# Minibinder mutations against a Bacillota capsid protein

The target is a capsid protein from Bacillota: MRLPQVDPKLCNQSVHIELVTGETDNWDKPITKPYDVEKCVVQPQTIYSGDNNNRAIVANAVVFLYAGITTPIPKLDRDKVGSVLIFEDKRYTITKIVDNRNPYSNELWSYELEAL

The starting minibinder is: DVQGFLAAQRKVAEDFEAEIRRAAAGGATDGELLYIYLASMPRLYRQFVRNVNNAESEEDAEKVYEDYVEQMEAMQEVFEAVMAAR

This is the structural model for those sequences.
Amino acid sequence: MRLPQVDPKLCNQSVHIELVTGETDNWDKPITKPYDVEKCVVQPQTIYSGDNNNRAIVANAVVFLYAGITTPIPKLDRDKVGSVLIFEDKRYTITKIVDNRNPYSNELWSYELEAL
Amino acid sequence: DVQGFLAAQRKVAEDFEAEIRRAAAGGATDGELLYIYLASMPRLYRQFVRNVNNAESEEDAEKVYEDYVEQMEAMQEVFEAVMAAR
């Protein structure tokens, strides 16, 4: 069953992702795979949680990747928390990945990436 | 029951409309308004997924899907109206 998607015209940004592999090189530096992710949405704004008296920063950037629009979309399971996003020469670390799937096919509908 | 599922989906759309209109009236930037819209669409989607997974019949699942499409379109219309008024 086809599910509606966001308007592709909203998805006109790009982000570079250095995706962690879980492995390290001989100097204990994480080995990553690079992706130039196009046709996504990047919101470089501080997101808070809590009430006005006990607010905590949750993210300094949020990235939305939409199946059928964003390309390429790397596989972003839980083990990819800690990967790096680079947008406008600023470096962010992914702290949370939300995986939204089609309930009929189990195919990806979207990712939401929160990064600090 | 199915009426509870529909109410839950509608509440997501209603909360979105209240949030985005309040933000616009408070002078939110275009980027902040876009964020409200894009954060709300996955919330609606997740509510829809929960409802489909909990539906007791194919008929109820179809009603949930039709309402999801209606709420998604309503949210898009609200977003477009808010942006056009700027």

All structures and binding effects here are computed, not measured.

## Helix 2 and its surroundings

The first round tries Glu32→Ile in binder helix 2, where the glutamate only grazes target Gln45. The swap is predicted to leave an equally good binder. Isoleucine grazes the same residue, suggesting a peripheral position. The starting design remains the reference, meaning the best so far, on which each round builds.

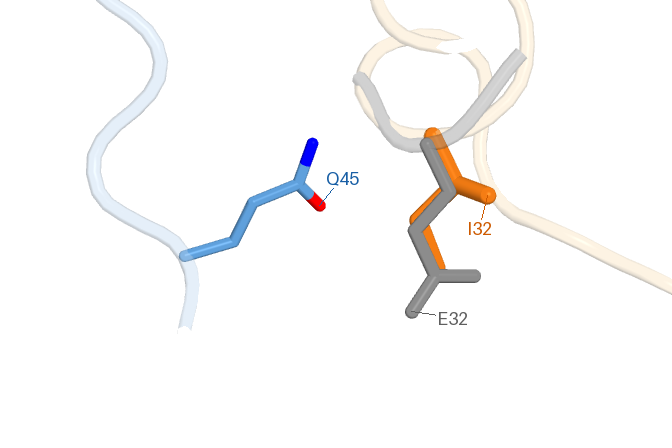
Glu32→Ile beside target Gln45, with the old side chain gray, the new one orange and target residues blue. These views use one predicted model apiece and draw its polar contacts as dashes; the text goes by what most predictions agree on, which may be fewer bonds.

Phe48→Leu replaces a helix 2 ring that rests against target loop residues Leu3, Pro103 and Tyr104. The predicted effect on affinity is detrimental, so Phe48 stays. The variant cannot be placed reliably on the target; possibly leucine is too small to bridge those loops.

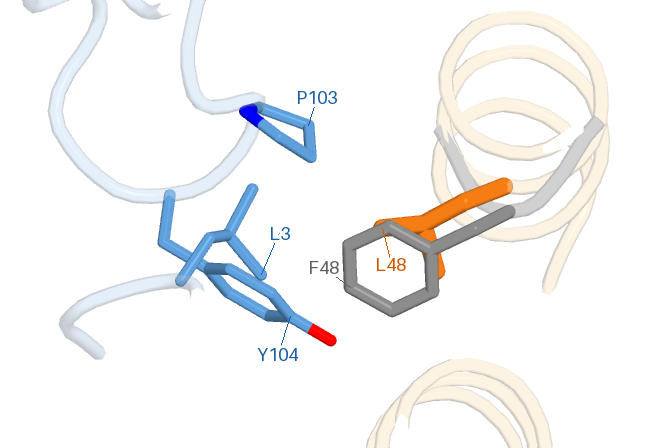
Phe48→Leu with target Leu3, Pro103 and Tyr104.

Next come Leu34→Val and Arg46→Gln, both in helix 2. The leucine touches target Leu10, while the arginine hydrogen-bonds to target Asn100 and forms a salt bridge with Glu112. The pair is expected to leave affinity intact and is not kept. Valine still reaches Leu10, and glutamine hydrogen-bonds to both of arginine's partners, perhaps compensating for the lost charge.

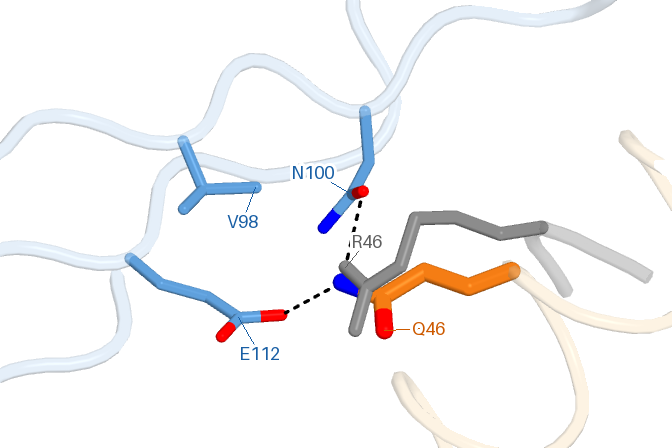
Arg46→Gln with target Val98, Asn100 and Glu112.

Ala18→Arg changes a helix 1 residue with no lasting target contact. The modelled binder is as good as before, and the reference stands. Arginine finds no steady partner either, which probably explains the indifference.

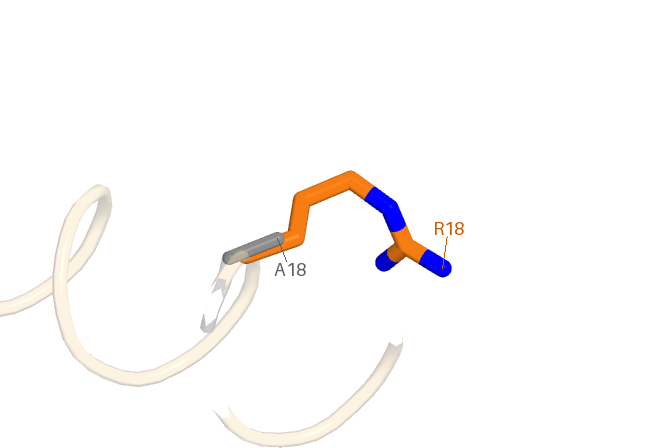
Ala18→Arg, with no target residue near enough to draw.

Tyr35→Met comes with Val69→Met. Binder Tyr35, in helix 2, spreads over target Gln43, Gln45, Ile47, Val62 and Phe64; binder Val69, in helix 3, touches target Pro4. No effect on affinity is expected, and neither is kept. Met69 retains Pro4, while Met35 shifts to target Val41, Val42 and Gln43, apparently trading one patch for another.

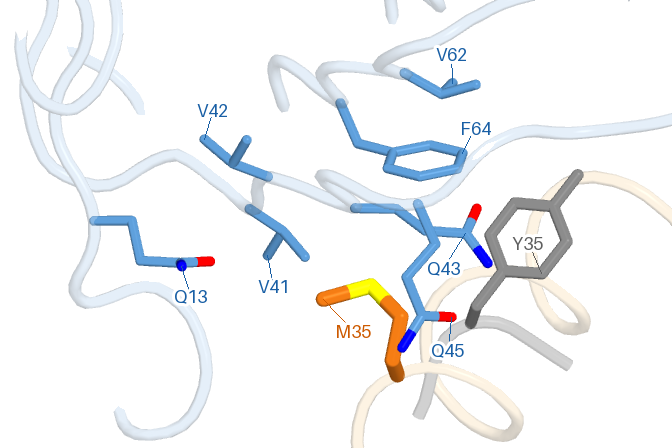
Tyr35→Met with target residues including Val41, Val42, Gln43 and Phe64.

Arg46→Lys keeps the positive charge facing target Asn100 and Glu112. It is expected to lower affinity, so arginine stays. Lysine only brushes those two and target Val98, making neither the hydrogen bond nor the salt bridge. Charge alone seems a poor substitute for arginine's reach and geometry.

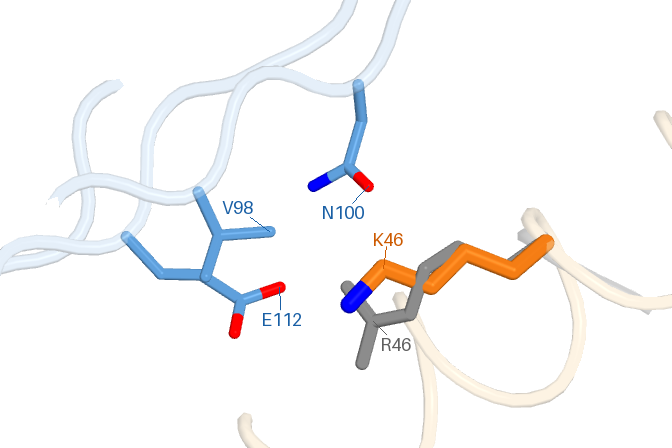
Arg46→Lys with target Val98, Asn100 and Glu112.

Leu34→Phe enlarges the side chain lying against target Leu10. The swap gives a weaker predicted binder and is dropped. Phenylalanine still touches Leu10, so the contacts do not explain the loss. Since valine is tolerated in its pairing, the ring may simply be too bulky.

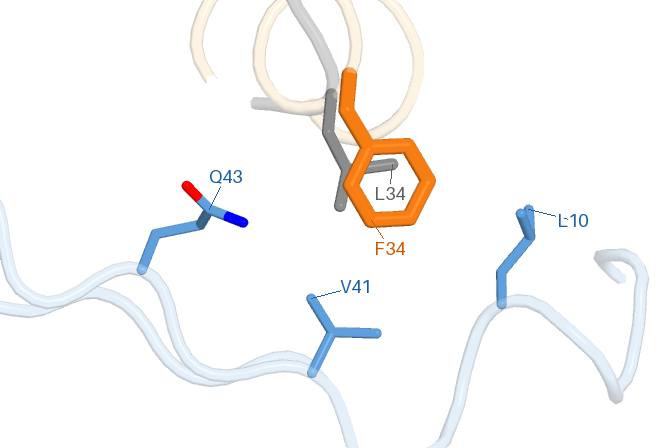
Leu34→Phe with target Leu10, Val41 and Gln43.

## The target's Trp109 patch and N-terminal loop

Tyr45→His is paired with Met72→Ser. Binder Tyr45, in helix 2, contacts target Leu3, Asn100, Arg101 and Trp109 and hydrogen-bonds to the backbone of Arg101 and Asn102. Binder Met72, in helix 3, touches target Pro4. The predicted effect on affinity is strongly beneficial, and this double mutant becomes the reference.

His45 keeps Asn100, Trp109 and the Arg101 backbone bond, and Ser72 keeps Pro4. Elsewhere, binder Pro42 gains target Trp109, binder Phe79 reaches target Leu10, and binder Tyr65 hydrogen-bonds to the backbone of target Arg2. Smaller side chains may let both helices settle more snugly, though neither mutation can be credited alone.

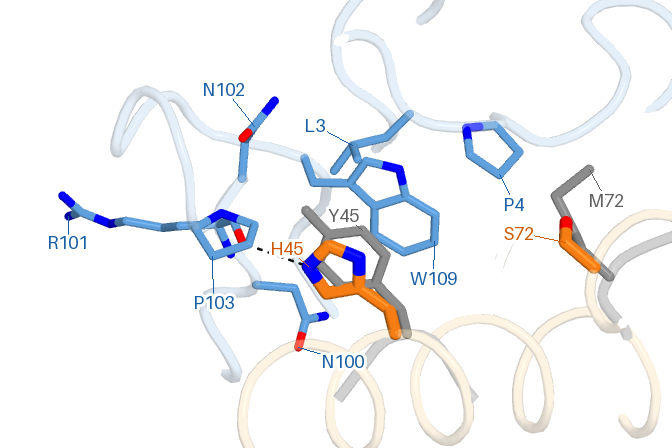
Tyr45→His and Met72→Ser with target residues including Pro4, Asn100, Arg101 and Trp109.

Tyr35→Gln and Tyr65→Thr replace two rings. The first covers target Gln43, Ile47, Val62 and Phe64; the second, in helix 3, touches target Met1 and Leu3 and bonds to the Arg2 backbone. Together they are expected to lower affinity, so both tyrosines stay. Gln35 holds only Gln43, while Thr65 keeps Met1 and hydrogen-bonds to target Tyr104, which binder Phe48 no longer touches. New polar contacts probably fail to repay the lost hydrophobic packing.

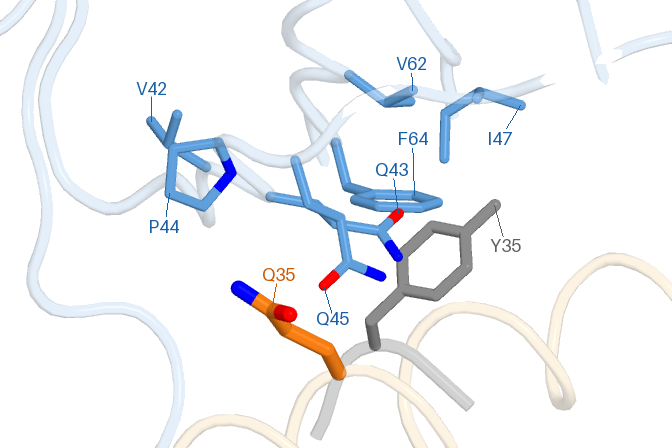
Tyr35→Gln with target residues including Gln43, Ile47, Val62 and Phe64.

The next round combines Met41→Gln, where helix 2 meets target Val6, with His45→Phe, facing target Asn100, Arg101 and Trp109. The result is an equally good predicted binder, and the reference stands. Gln41 still touches Val6. Phe45 loses the backbone hydrogen bond but adds target Leu3, plausibly an even exchange.

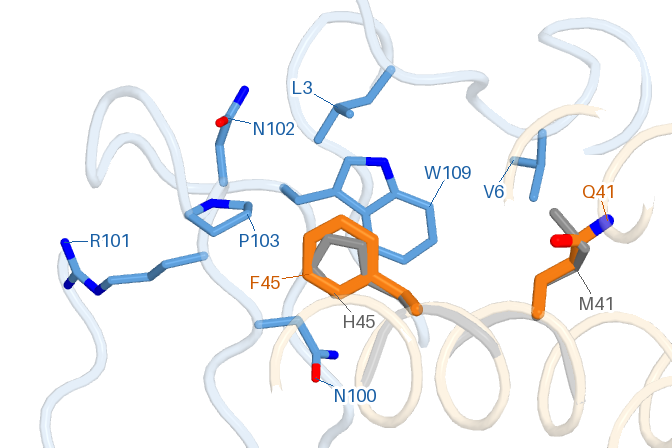
Met41→Gln and His45→Phe with target residues including Leu3, Val6, Arg101 and Trp109.

Pro42→Met arrives with Arg46→Asp. The helix 2 proline sits against target Trp109 and Glu112, and the arginine bonds to target Asn100 and Glu112. No net effect on affinity is expected, and neither is kept. Asp46 has no stable contact, whereas Met42 reaches target Phe64, Tyr66, Trp109 and Ser110. That packing may offset the lost bonds; in this combination, at least, the salt bridge looks dispensable.

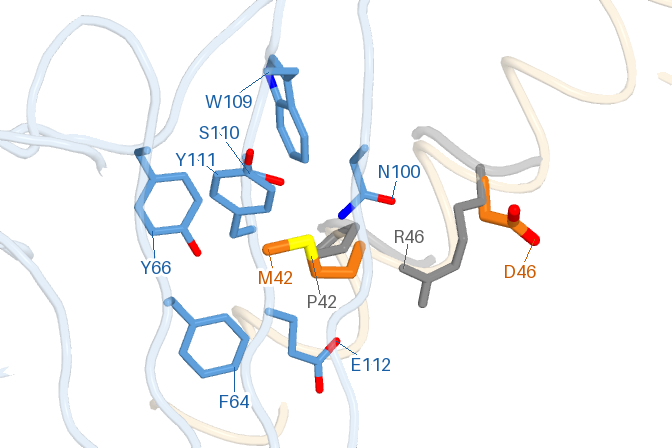
Pro42→Met and Arg46→Asp with target residues including Phe64, Tyr66, Trp109 and Glu112.

Ala39→Lys, at a helix 2 position skimming target Phe64, is tried with His45→Phe, again replacing the ring bonded to the target's Arg101 backbone. The pair is expected to leave affinity intact, so the reference holds. Lysine also just skims Phe64, and Phe45 again exchanges the hydrogen bond for target Leu3. Either ring seems acceptable here.

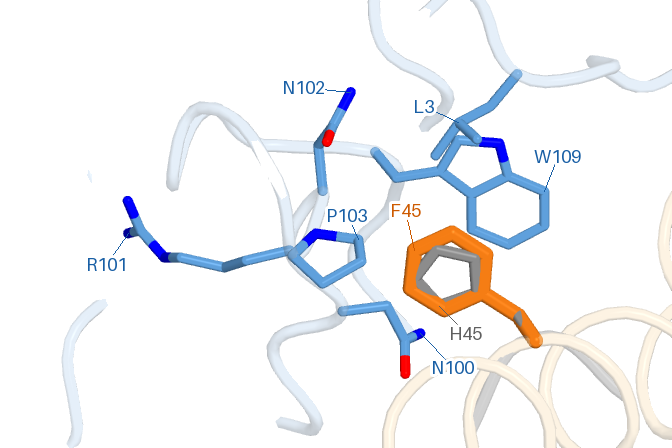
His45→Phe with target residues including Leu3, Asn100, Arg101 and Trp109.

Pro42→Gly removes the side chain lying against target Trp109 and Glu112. The swap yields a stronger predicted binder and becomes the reference. Glycine only brushes target Asn100 and Glu112, but binder Leu34 gains target Val41 and binder Arg46 gains target Val98. Proline lacks the backbone NH that a helix uses for hydrogen bonding, so replacing it may relax helix 2 and help its neighbours seat.

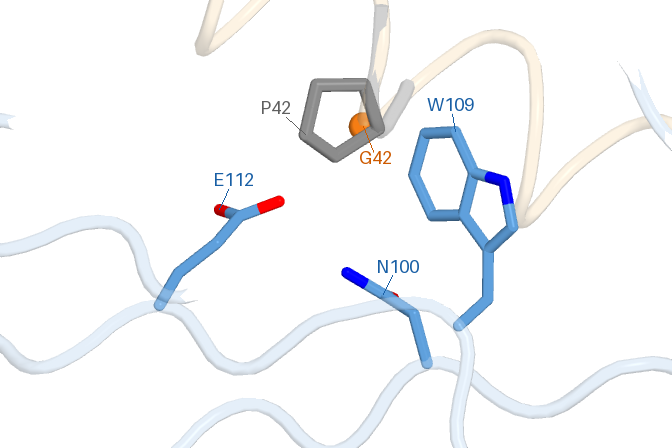
Pro42→Gly with target Asn100, Trp109 and Glu112.

## Helix 3 and the adjoining face of helix 2

Tyr68→Phe and Glu80→Leu both lie in helix 3. The tyrosine touches target Pro4, and the glutamate sits near the like-charged target Asp7. The computed effect on affinity is negligible, and neither is kept. Phe68 touches target Leu3 as well as Pro4, while Leu80 makes no lasting contact. Neither the hydroxyl nor the charge repulsion appears to matter much.

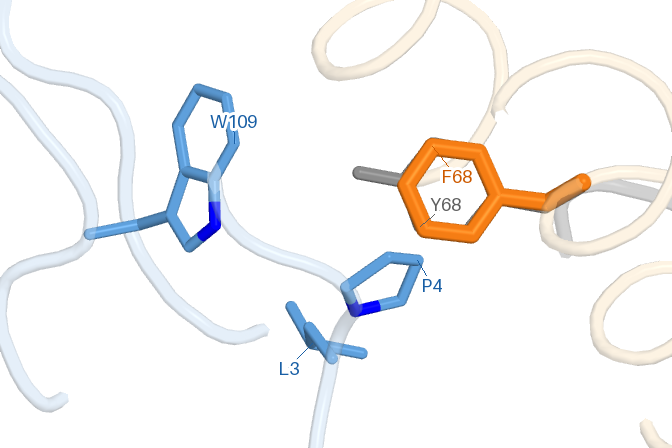
Tyr68→Phe with target Leu3, Pro4 and Trp109.

Gly42→Gln is combined with Phe48→Tyr. The glycine grazes target Asn100 and Glu112, and the phenylalanine spans target Leu3, Pro103 and Tyr104. These mutations are expected to lower affinity and are dropped. Gln42 touches target Phe64 and Trp109 and hydrogen-bonds to Ser110, but Tyr48 loses Tyr104. Binder Leu34 also loses target Val41, binder Tyr65 loses Leu3, and binder Arg46 loses its Asn100 bond. Either mutation could be disturbing the wider fit.

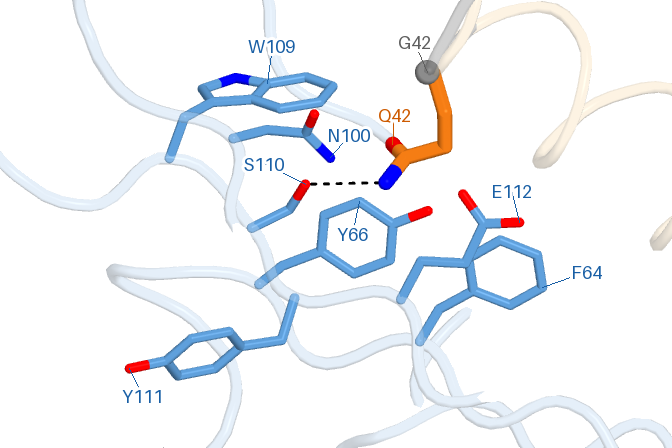
Gly42→Gln with target residues including Phe64, Trp109 and Ser110.

Ala61→Ile enlarges a helix 3 residue that just reaches target Tyr104. The swap leaves an equally good predicted binder, and alanine stays. Isoleucine does rest against Tyr104, but this contact may be too peripheral to help.

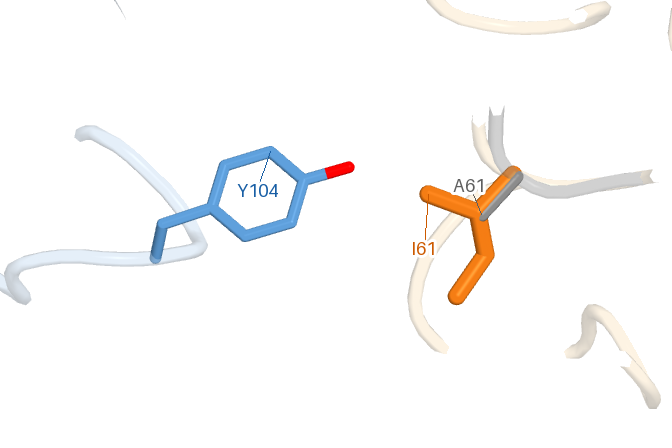
Ala61→Ile with target Tyr104.

## The whole interface

The best design carries Pro42→Gly, Tyr45→His and Met72→Ser. Its interface is modelled with confidence, and its predicted binding is far better than the start's.

Its sequence is: DVQGFLAAQRKVAEDFEAEIRRAAAGGATDGELLYIYLASMGRLHRQFVRNVNNAESEEDAEKVYEDYVEQSEAMQEVFEAVMAAR

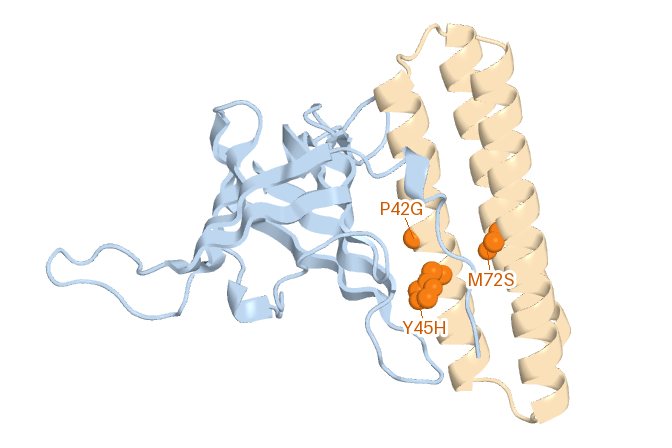
The final complex, with the target pale blue, the binder pale orange and side chains that differ from the start as orange spheres.

The predictions favor a largely hydrophobic face built from helices 2 and 3. Binder Leu34, Tyr37 and Phe79 gather around target Leu10, with an aliphatic side chain preferred at 34. Binder Tyr35 and Leu38 cover the target strands around Phe64. Binder Phe48 bridges target Leu3, Pro103 and Tyr104, while the rings at binder positions 65 and 68 lie along the target's N-terminal loop.

Near target Trp109, they favor glycine over proline at binder position 42, and histidine or phenylalanine at 45 in combination with serine at 72. Arginine at 46 suits target Asn100 and Glu112, although glutamine and aspartate are each tolerated alongside another mutation.

They disfavor leucine at 48, phenylalanine at 34 and lysine at 46, as well as Gln35 paired with Thr65 and Gln42 paired with Tyr48. The changes tried at binder positions 18, 32, 39, 61 and 80 bring no predicted gain.